The starting design was a 64-residue minibinder with two helices, both of which lay against the target, an endonuclease. All structures and binding effects described here were computed, and none was measured.

Target sequence: MQWKFAILANLERSKSFAKGNFGEKIVKDFFVSKNYEVIPATLDQQINESWDFHVIGKKDLLIEVKTDYAAAKTGNIFLETEVGDGLGFMKKIKPDSKIIFAFVFPQAQEIGFIDAQMLLCIELEKLHFRKFTHRSNNYTAGGYLLPRADFFSACFTRYSYKVEQDGSKTFWKE

Starting binder sequence: SEKLLRKKKKVVKKTYRKLAKTLKALVQEVKDNGGSDEEVQAAKDRAAEILQEYLDRSEVFLGL

This is the structural model for those sequences.
């Protein structure tokens, strides 16, 4: 039983890293294309400060990547407030946060950049709340459904991207 | 377009005002909990830093 759990945990970790890695690579390549230096967060910074990249340029930026594979199809961004018995990312945003969230939408090939302070301004009580149980019953996530148009209206900026056949990426402002 | 930029600037300003209101309430909480004049001033200085950092981020991203 113990070794089966270890095997399953390793498989889930591998899948999680692969999915997170895609969105993070898109955002990293975006900032590199804008002549920024991109430094990944240390494990301690990820755990204690909740961001993925330190981006160095005219001003230093702290970036957290969220990859949403469903929003382009459903029309809604899932603003997660509950994960299992714990808090979703919306409830972890501190009042003095300087994190910028980069939402990557692979189906639409889009990126939305939204400040943590703008996320805190969203009136969640006016949105529909939904819970989802993962197929394996490993966890339940709960949160609010923000229409895509409202999300992009709140973003600082919105980009589209294309991954070329040779692996290079092009980005253009929407 | 110039129209989109004006809309984005309005969103930035709206968020700034809400953040400023929240920070003002936090500074008042320091006073209400018996904070010294030095502690209240430090809270005000931190609030000003947070607001300026937000404006700096907005300027970067509106220019991207």
């Amino acid at each position: 039983m113990q070794w089966k759990f270890a095997i399953l945990a390793n498989l889930e970790r591998s899948k999680s890293f692969a999915k997170g890695n895609f969105g993070e690579k898109i955002v990293k390549d975006f900032f590199v294309s804008k002549n920024y230096e991109v430094i990944p967060a240390t494990l301690d910074q990820q755990i204690n400060e909740s961001w993925d990249f330190h981006v160095i340029g005219k001003k230093d930026l702290l970036i957290e990547v969220k990859t949403d594979y469903a929003a382009a199809k459903t029309g809604n961004i899932f603003l997660e407030t509950e994960v299992g018995d714990g808090l979703g990312f919306m409830k972890k945003i501190k009042p003095d946060s300087k994190i910028i969230f980069a939402f990557v939408f692979p189906q639409a090939q889009e990126i939305g950049f939204i400040d943590a302070q703008m996320l805190l301004c969203i009136e969640l009580e006016k949105l529909h709340f939904r819970k989802f149980t993962h197929r394996s019953n490993n966890y339940t996530a709960g949160g609010y459904l923000l229409p895509r148009a409202d999300f992009f209206s709140a973003c600082f900026t919105r980009y589209s991207y294309k991954v070329e056949q040779d692996g290079s990426k092009t980005f253009w402002k929407e | 377009s110039e129209k989109l930029l004006r809309k984005k600037k309005k969103v930035v300003k709206k968020t700034y005002r809400k953040l400023a209101k929240t920070l003002k309430a936090l500074v008042q909480e320091v006073k209400d909990n018996g904070g010294s004049d030095e502690e209240v001033q430090a809270a005000k200085d931190r609030a000003a830093e947070i607001l300026q950092e937000y404006l700096d981020r907005s300027e970067v991203f509106l220019g991207l």

On the binder's first helix, K8 hydrogen-bonded to the backbone of target F152, S153 and C155, while V12 rested on target F156. On the second, R46, D56 and R57 formed salt bridges with target D96, K59 and D115, respectively, and F61 sat among target F31, L61, I100, F113 and F156. Each mutant was compared with its parent, the best design up to that point. Residues belong to the binder unless marked as the target's.

S58A was predicted to be very harmful. S58 had rested against target F156, and the mutant could not be placed with confidence. Alanine lacks only the hydroxyl, so that group may have mattered, although it made no evident hydrogen bond to the target.

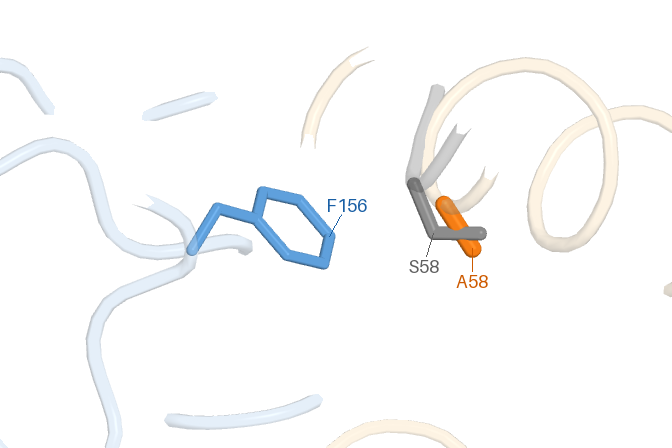
S58A overlaid on the parent's pose near target F156, with the old side chain gray, the new one orange and target residues blue. In every panel, a dashed line is a polar contact in that particular model; the text counts only contacts that most of the models share.

E53K was strongly disfavored by the calculation. E53 had only grazed target K98, and the mutant had no reliable pose. Reversing the charge beside a target lysine may have introduced repulsion.

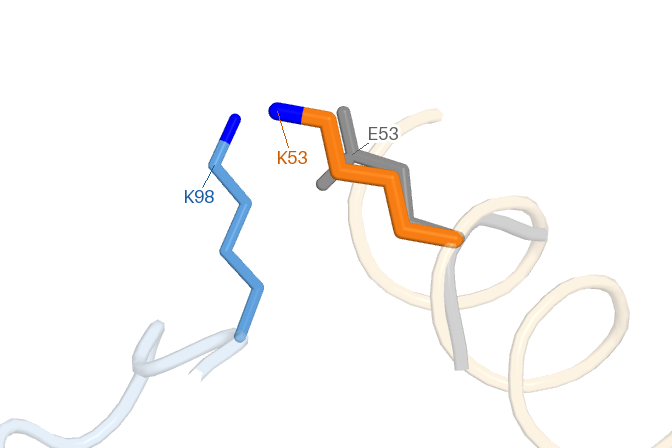
E53K overlaid on the parent's pose, with target K98.

With F61M, predicted binding was greatly improved. Methionine kept the contacts with target I100, F113 and F156 but gave up target F31 and L61. Elsewhere, V11 gained target A154, L19 and T22 reached target P95, and L64 lost target K34. A flexible hydrophobic chain may have fitted this pocket better than a rigid ring, letting the first helix settle. This mutant became the parent.

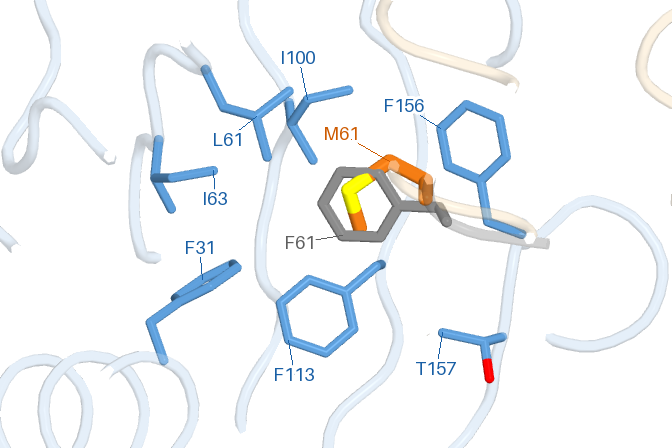
F61M among target F31, L61, I100, F113 and F156.

K8D/R46Y/R57E/L62A was far inferior by the score, and no dependable pose emerged. K8D removed the amine that bonded to the target backbone, and R57E put an acid where arginine had paired with target D115. L62 had touched target F156, while R46 had only brushed target D96 in this parent. The charge reversals were plausible causes, but neither was isolated.

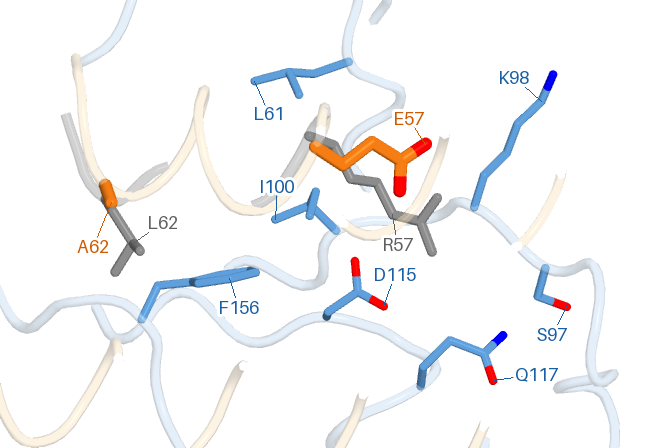
R57E and L62A overlaid on the parent's pose, with target K98, I100, D115 and F156.

L4V/L26F/R57H/L64V was predicted to diminish binding sharply. The binder shifted, and K8 lost its backbone hydrogen bonds. H57 still touched target K98 but lacked the salt bridge to target D115. Unlike L64, which lay on target F30 and Y36 and bonded through its backbone to target Y159 and K173, V64 moved toward target F113 and F156. V4 met target K173, and F26 stayed on target P95. Several polar anchors were thus lost together.

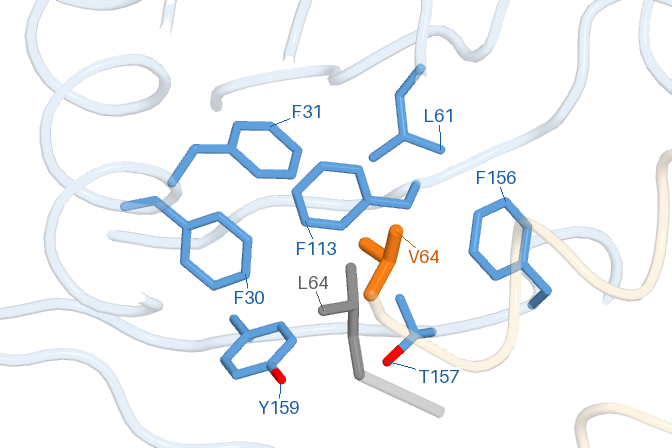
L64V with target F30, L61, F113, F156 and Y159.

The calculation favored V11L/K14R/E53N/Y54F. The longer L11 added target M118 to the existing contact with target A154, and the neutral N53 settled against target K98. F54 retained tyrosine's contacts with target D115 and Q117, suggesting that the hydroxyl was dispensable. Neither residue at position 14 engaged the target steadily. The added packing could explain the gain, though no one mutation could be credited. All four were carried forward in the new parent.

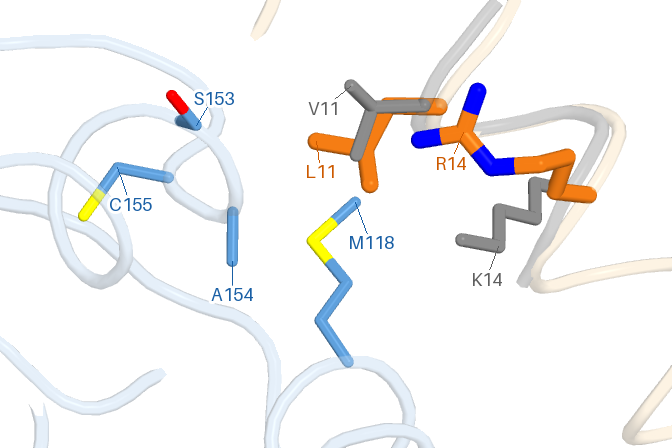
V11L and K14R with target M118, S153, A154 and C155.

Predicted binding was reduced for K8R/L19T/L26F/D56E. R8 traded lysine's hydrogen bonds for one to the backbone of target F156 and approached the like-charged target K173. T19 hydrogen-bonded to target Q117, but positions 19, 22 and 26 all lost target P95. E56 touched target K59 without the salt bridge. Preserving charge at positions 8 and 56 had not preserved their interactions, perhaps because side-chain length and shape also mattered.

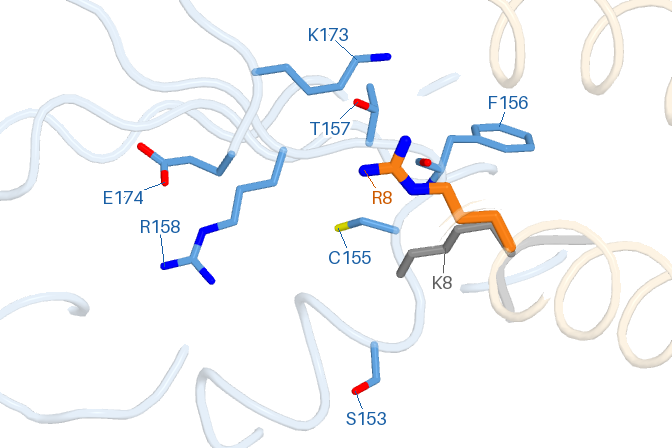
K8R with target S153, C155, F156, T157 and K173.

K8M/R46N/N53D/F54K was heavily disfavored by the calculation. M8, with no amine to donate hydrogen bonds, only skimmed target F156. N46 lost the salt bridge to target D96, and L19, L26 and I50 withdrew from the target's P95–D96 loop. New salt bridges, from D53 to target K59 and from K54 to target D115, apparently could not compensate.

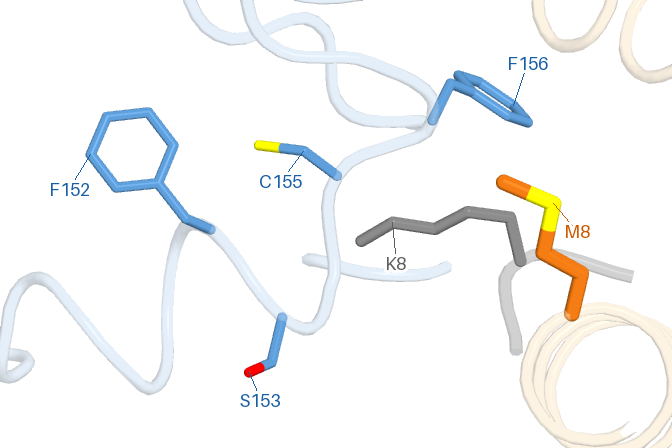
K8M with target F152, S153, C155 and F156.

V12Y/I50H/M61W/L64W was predicted to be severely harmful. Y12 added target M118, and H50 hydrogen-bonded to the backbone of target D96. However, neither tryptophan made steady contact, leaving the sites of M61 and L64 vacant. The large rings were probably too bulky to seat there.

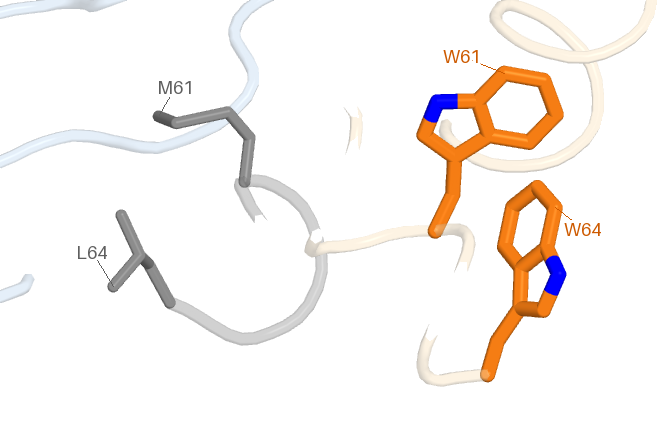
L64W and M61W, with the parent binder overlaid on the mutant's pose and no target residue near enough to draw.

T22V was predicted to be harmless, with no clear gain. Valine, similar in shape to threonine, kept the contact with target P95, suggesting that the hydroxyl contributed little. T15 lost target C121 at no apparent cost. The parent was retained.

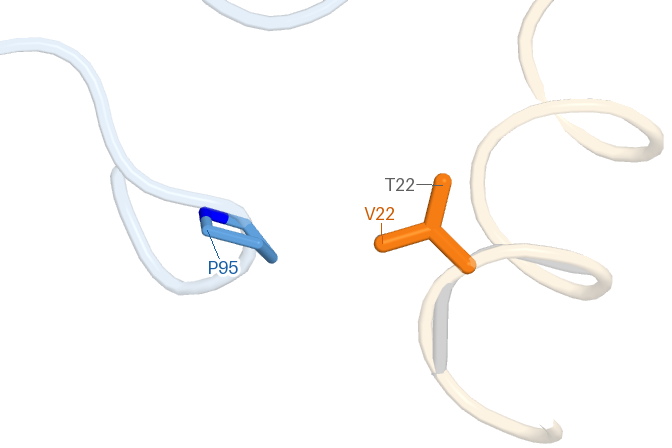
T22V beside target P95.

By the score, K8A/V12A/F54D/D56Q was greatly inferior, and its placement was uncertain. The alanines removed the K8 amine and trimmed the side chain at position 12 that met target F156. D54 replaced a ring with an acid beside the acidic target D115, and Q56 lacked the charge that paired with target K59. Any of these could have contributed.

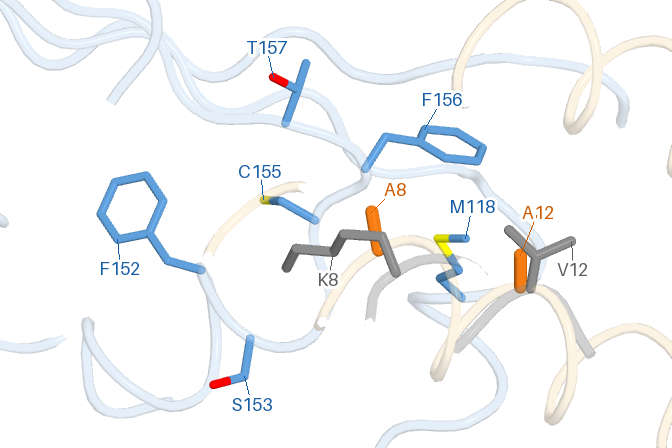
K8A and V12A overlaid on the parent's pose, with target F152, S153, C155 and F156.

For L4F/L11V/L19Y/L64I, predicted binding was much reduced. F4 lost a marginal contact with target E174, while V11 still touched target M118 and A154. Y19 left target P95 and bonded to the backbone of target D96, and L26 also lost target P95. I64 added target F31 but dropped the backbone bond to target K173. These modest changes did not readily explain so large a decline.

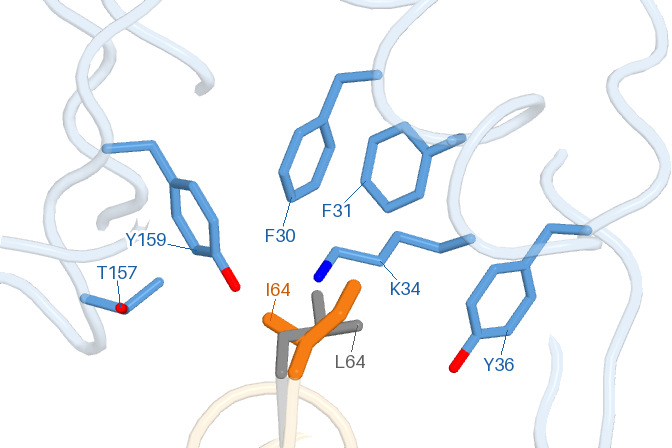
L64I with target F30, F31, Y36 and Y159.

K18Q left predicted binding essentially unchanged. Glutamine lay against target C121 as lysine had, so a positive charge seemed unnecessary there. T15 again lost target C121, and the mutation was not adopted.

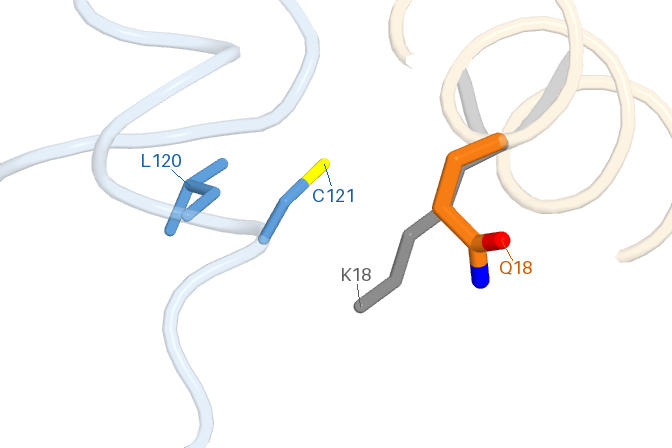
K18Q with target L120 and C121.

The calculation strongly disfavored V12I/L19F/F54L/M61Y, which gave no trustworthy pose. I12 and F19 enlarged residues that had met target F156 and P95, respectively, and L54 removed the ring beside target D115 and Q117. Y61 returned an aromatic to the pocket where methionine had outperformed phenylalanine, making it a likely but unproven contributor.

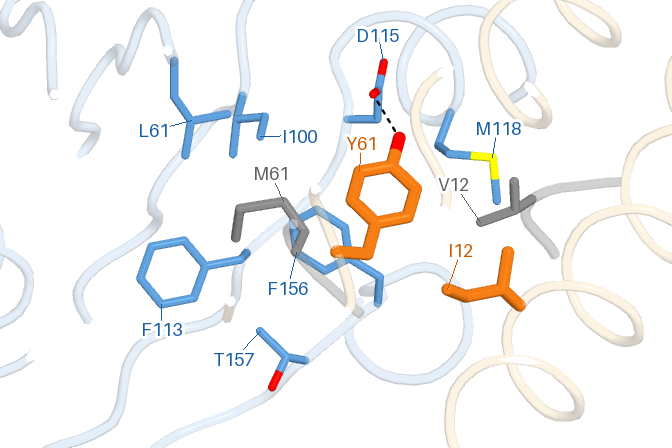
M61Y and V12I with target I100, F113, M118 and F156.

V12R/K18F/F54L/S58D was predicted to diminish binding greatly, and the binder could not be positioned reliably. V12 and S58 had both touched target F156, so charges at these positions may have been costly to bury. The effects of F18 near target C121 and L54 near target Q117 could not be separated out.

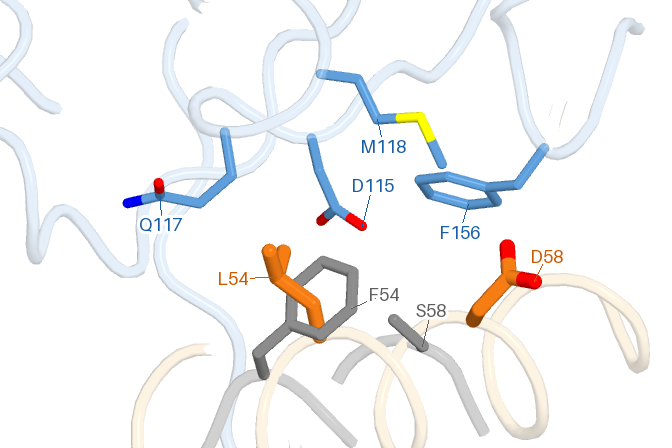
F54L and S58D with target D115, Q117, M118 and F156.

K8S/L11I/R57S/S58F proved far inferior by the score and lacked a convincing pose. The serines were presumably too short to replace K8's hydrogen bonds or R57's links to target D115 and the backbone of target S97. F58 may have crowded target F156, while I11 changed the branching beside target M118 and A154.

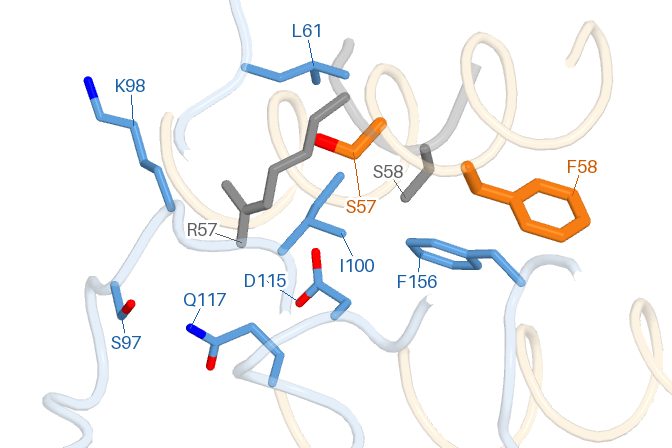
R57S and S58F with target S97, K98, I100, D115 and F156.

S58L was predicted to be highly harmful. Leucine still contacted target F156, but K8 lost its hydrogen bonds to target F152 and S153. New contacts, from L4 and K7 to target S153 and from V12 to target M118, suggested that the added bulk had displaced the first helix. Since alanine also fared poorly, both serine's small size and its hydroxyl may have mattered.

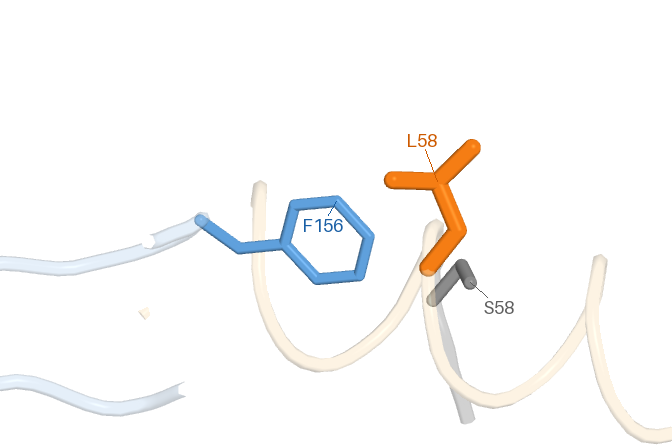
S58L beside target F156.

The best design overall was V11L/K14R/E53N/Y54F/F61M. It was far superior to the starting design by the score, and its interface was predicted with confidence.

Final binder sequence: SEKLLRKKKKLVKRTYRKLAKTLKALVQEVKDNGGSDEEVQAAKDRAAEILQNFLDRSEVMLGL

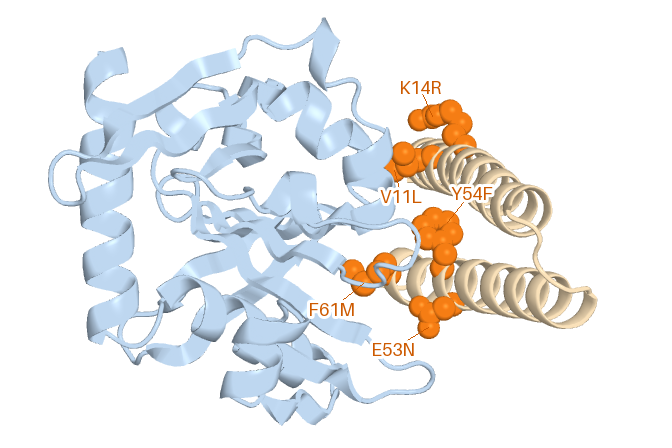
The final complex, with the target pale blue, the binder pale orange and side chains that differ from the start as orange spheres.

For this target, the predictions favored a close fit around target F156, with flexible methionine at binder position 61, serine at 58 and a compact valine at 12. They favored lysine at 8 for the backbone of target F152, S153 and C155, arginine at 57 for target D115, and aspartate at 56 for target K59. The preferred design also had L11 against target M118, neutral N53 beside target K98, F54 over target Q117, L19 and L26 on target P95, R46 paired with target D96, and L64 against target F30 and Y36. Positions 18 and 22 tolerated glutamine and valine, respectively.

The clearest choices to avoid were an aromatic ring at 61, any of the tested replacements for serine at 58, and lysine at 53. Replacing K8 or R57 was also consistently disfavored, although these changes, like most of the others, were examined only in combination.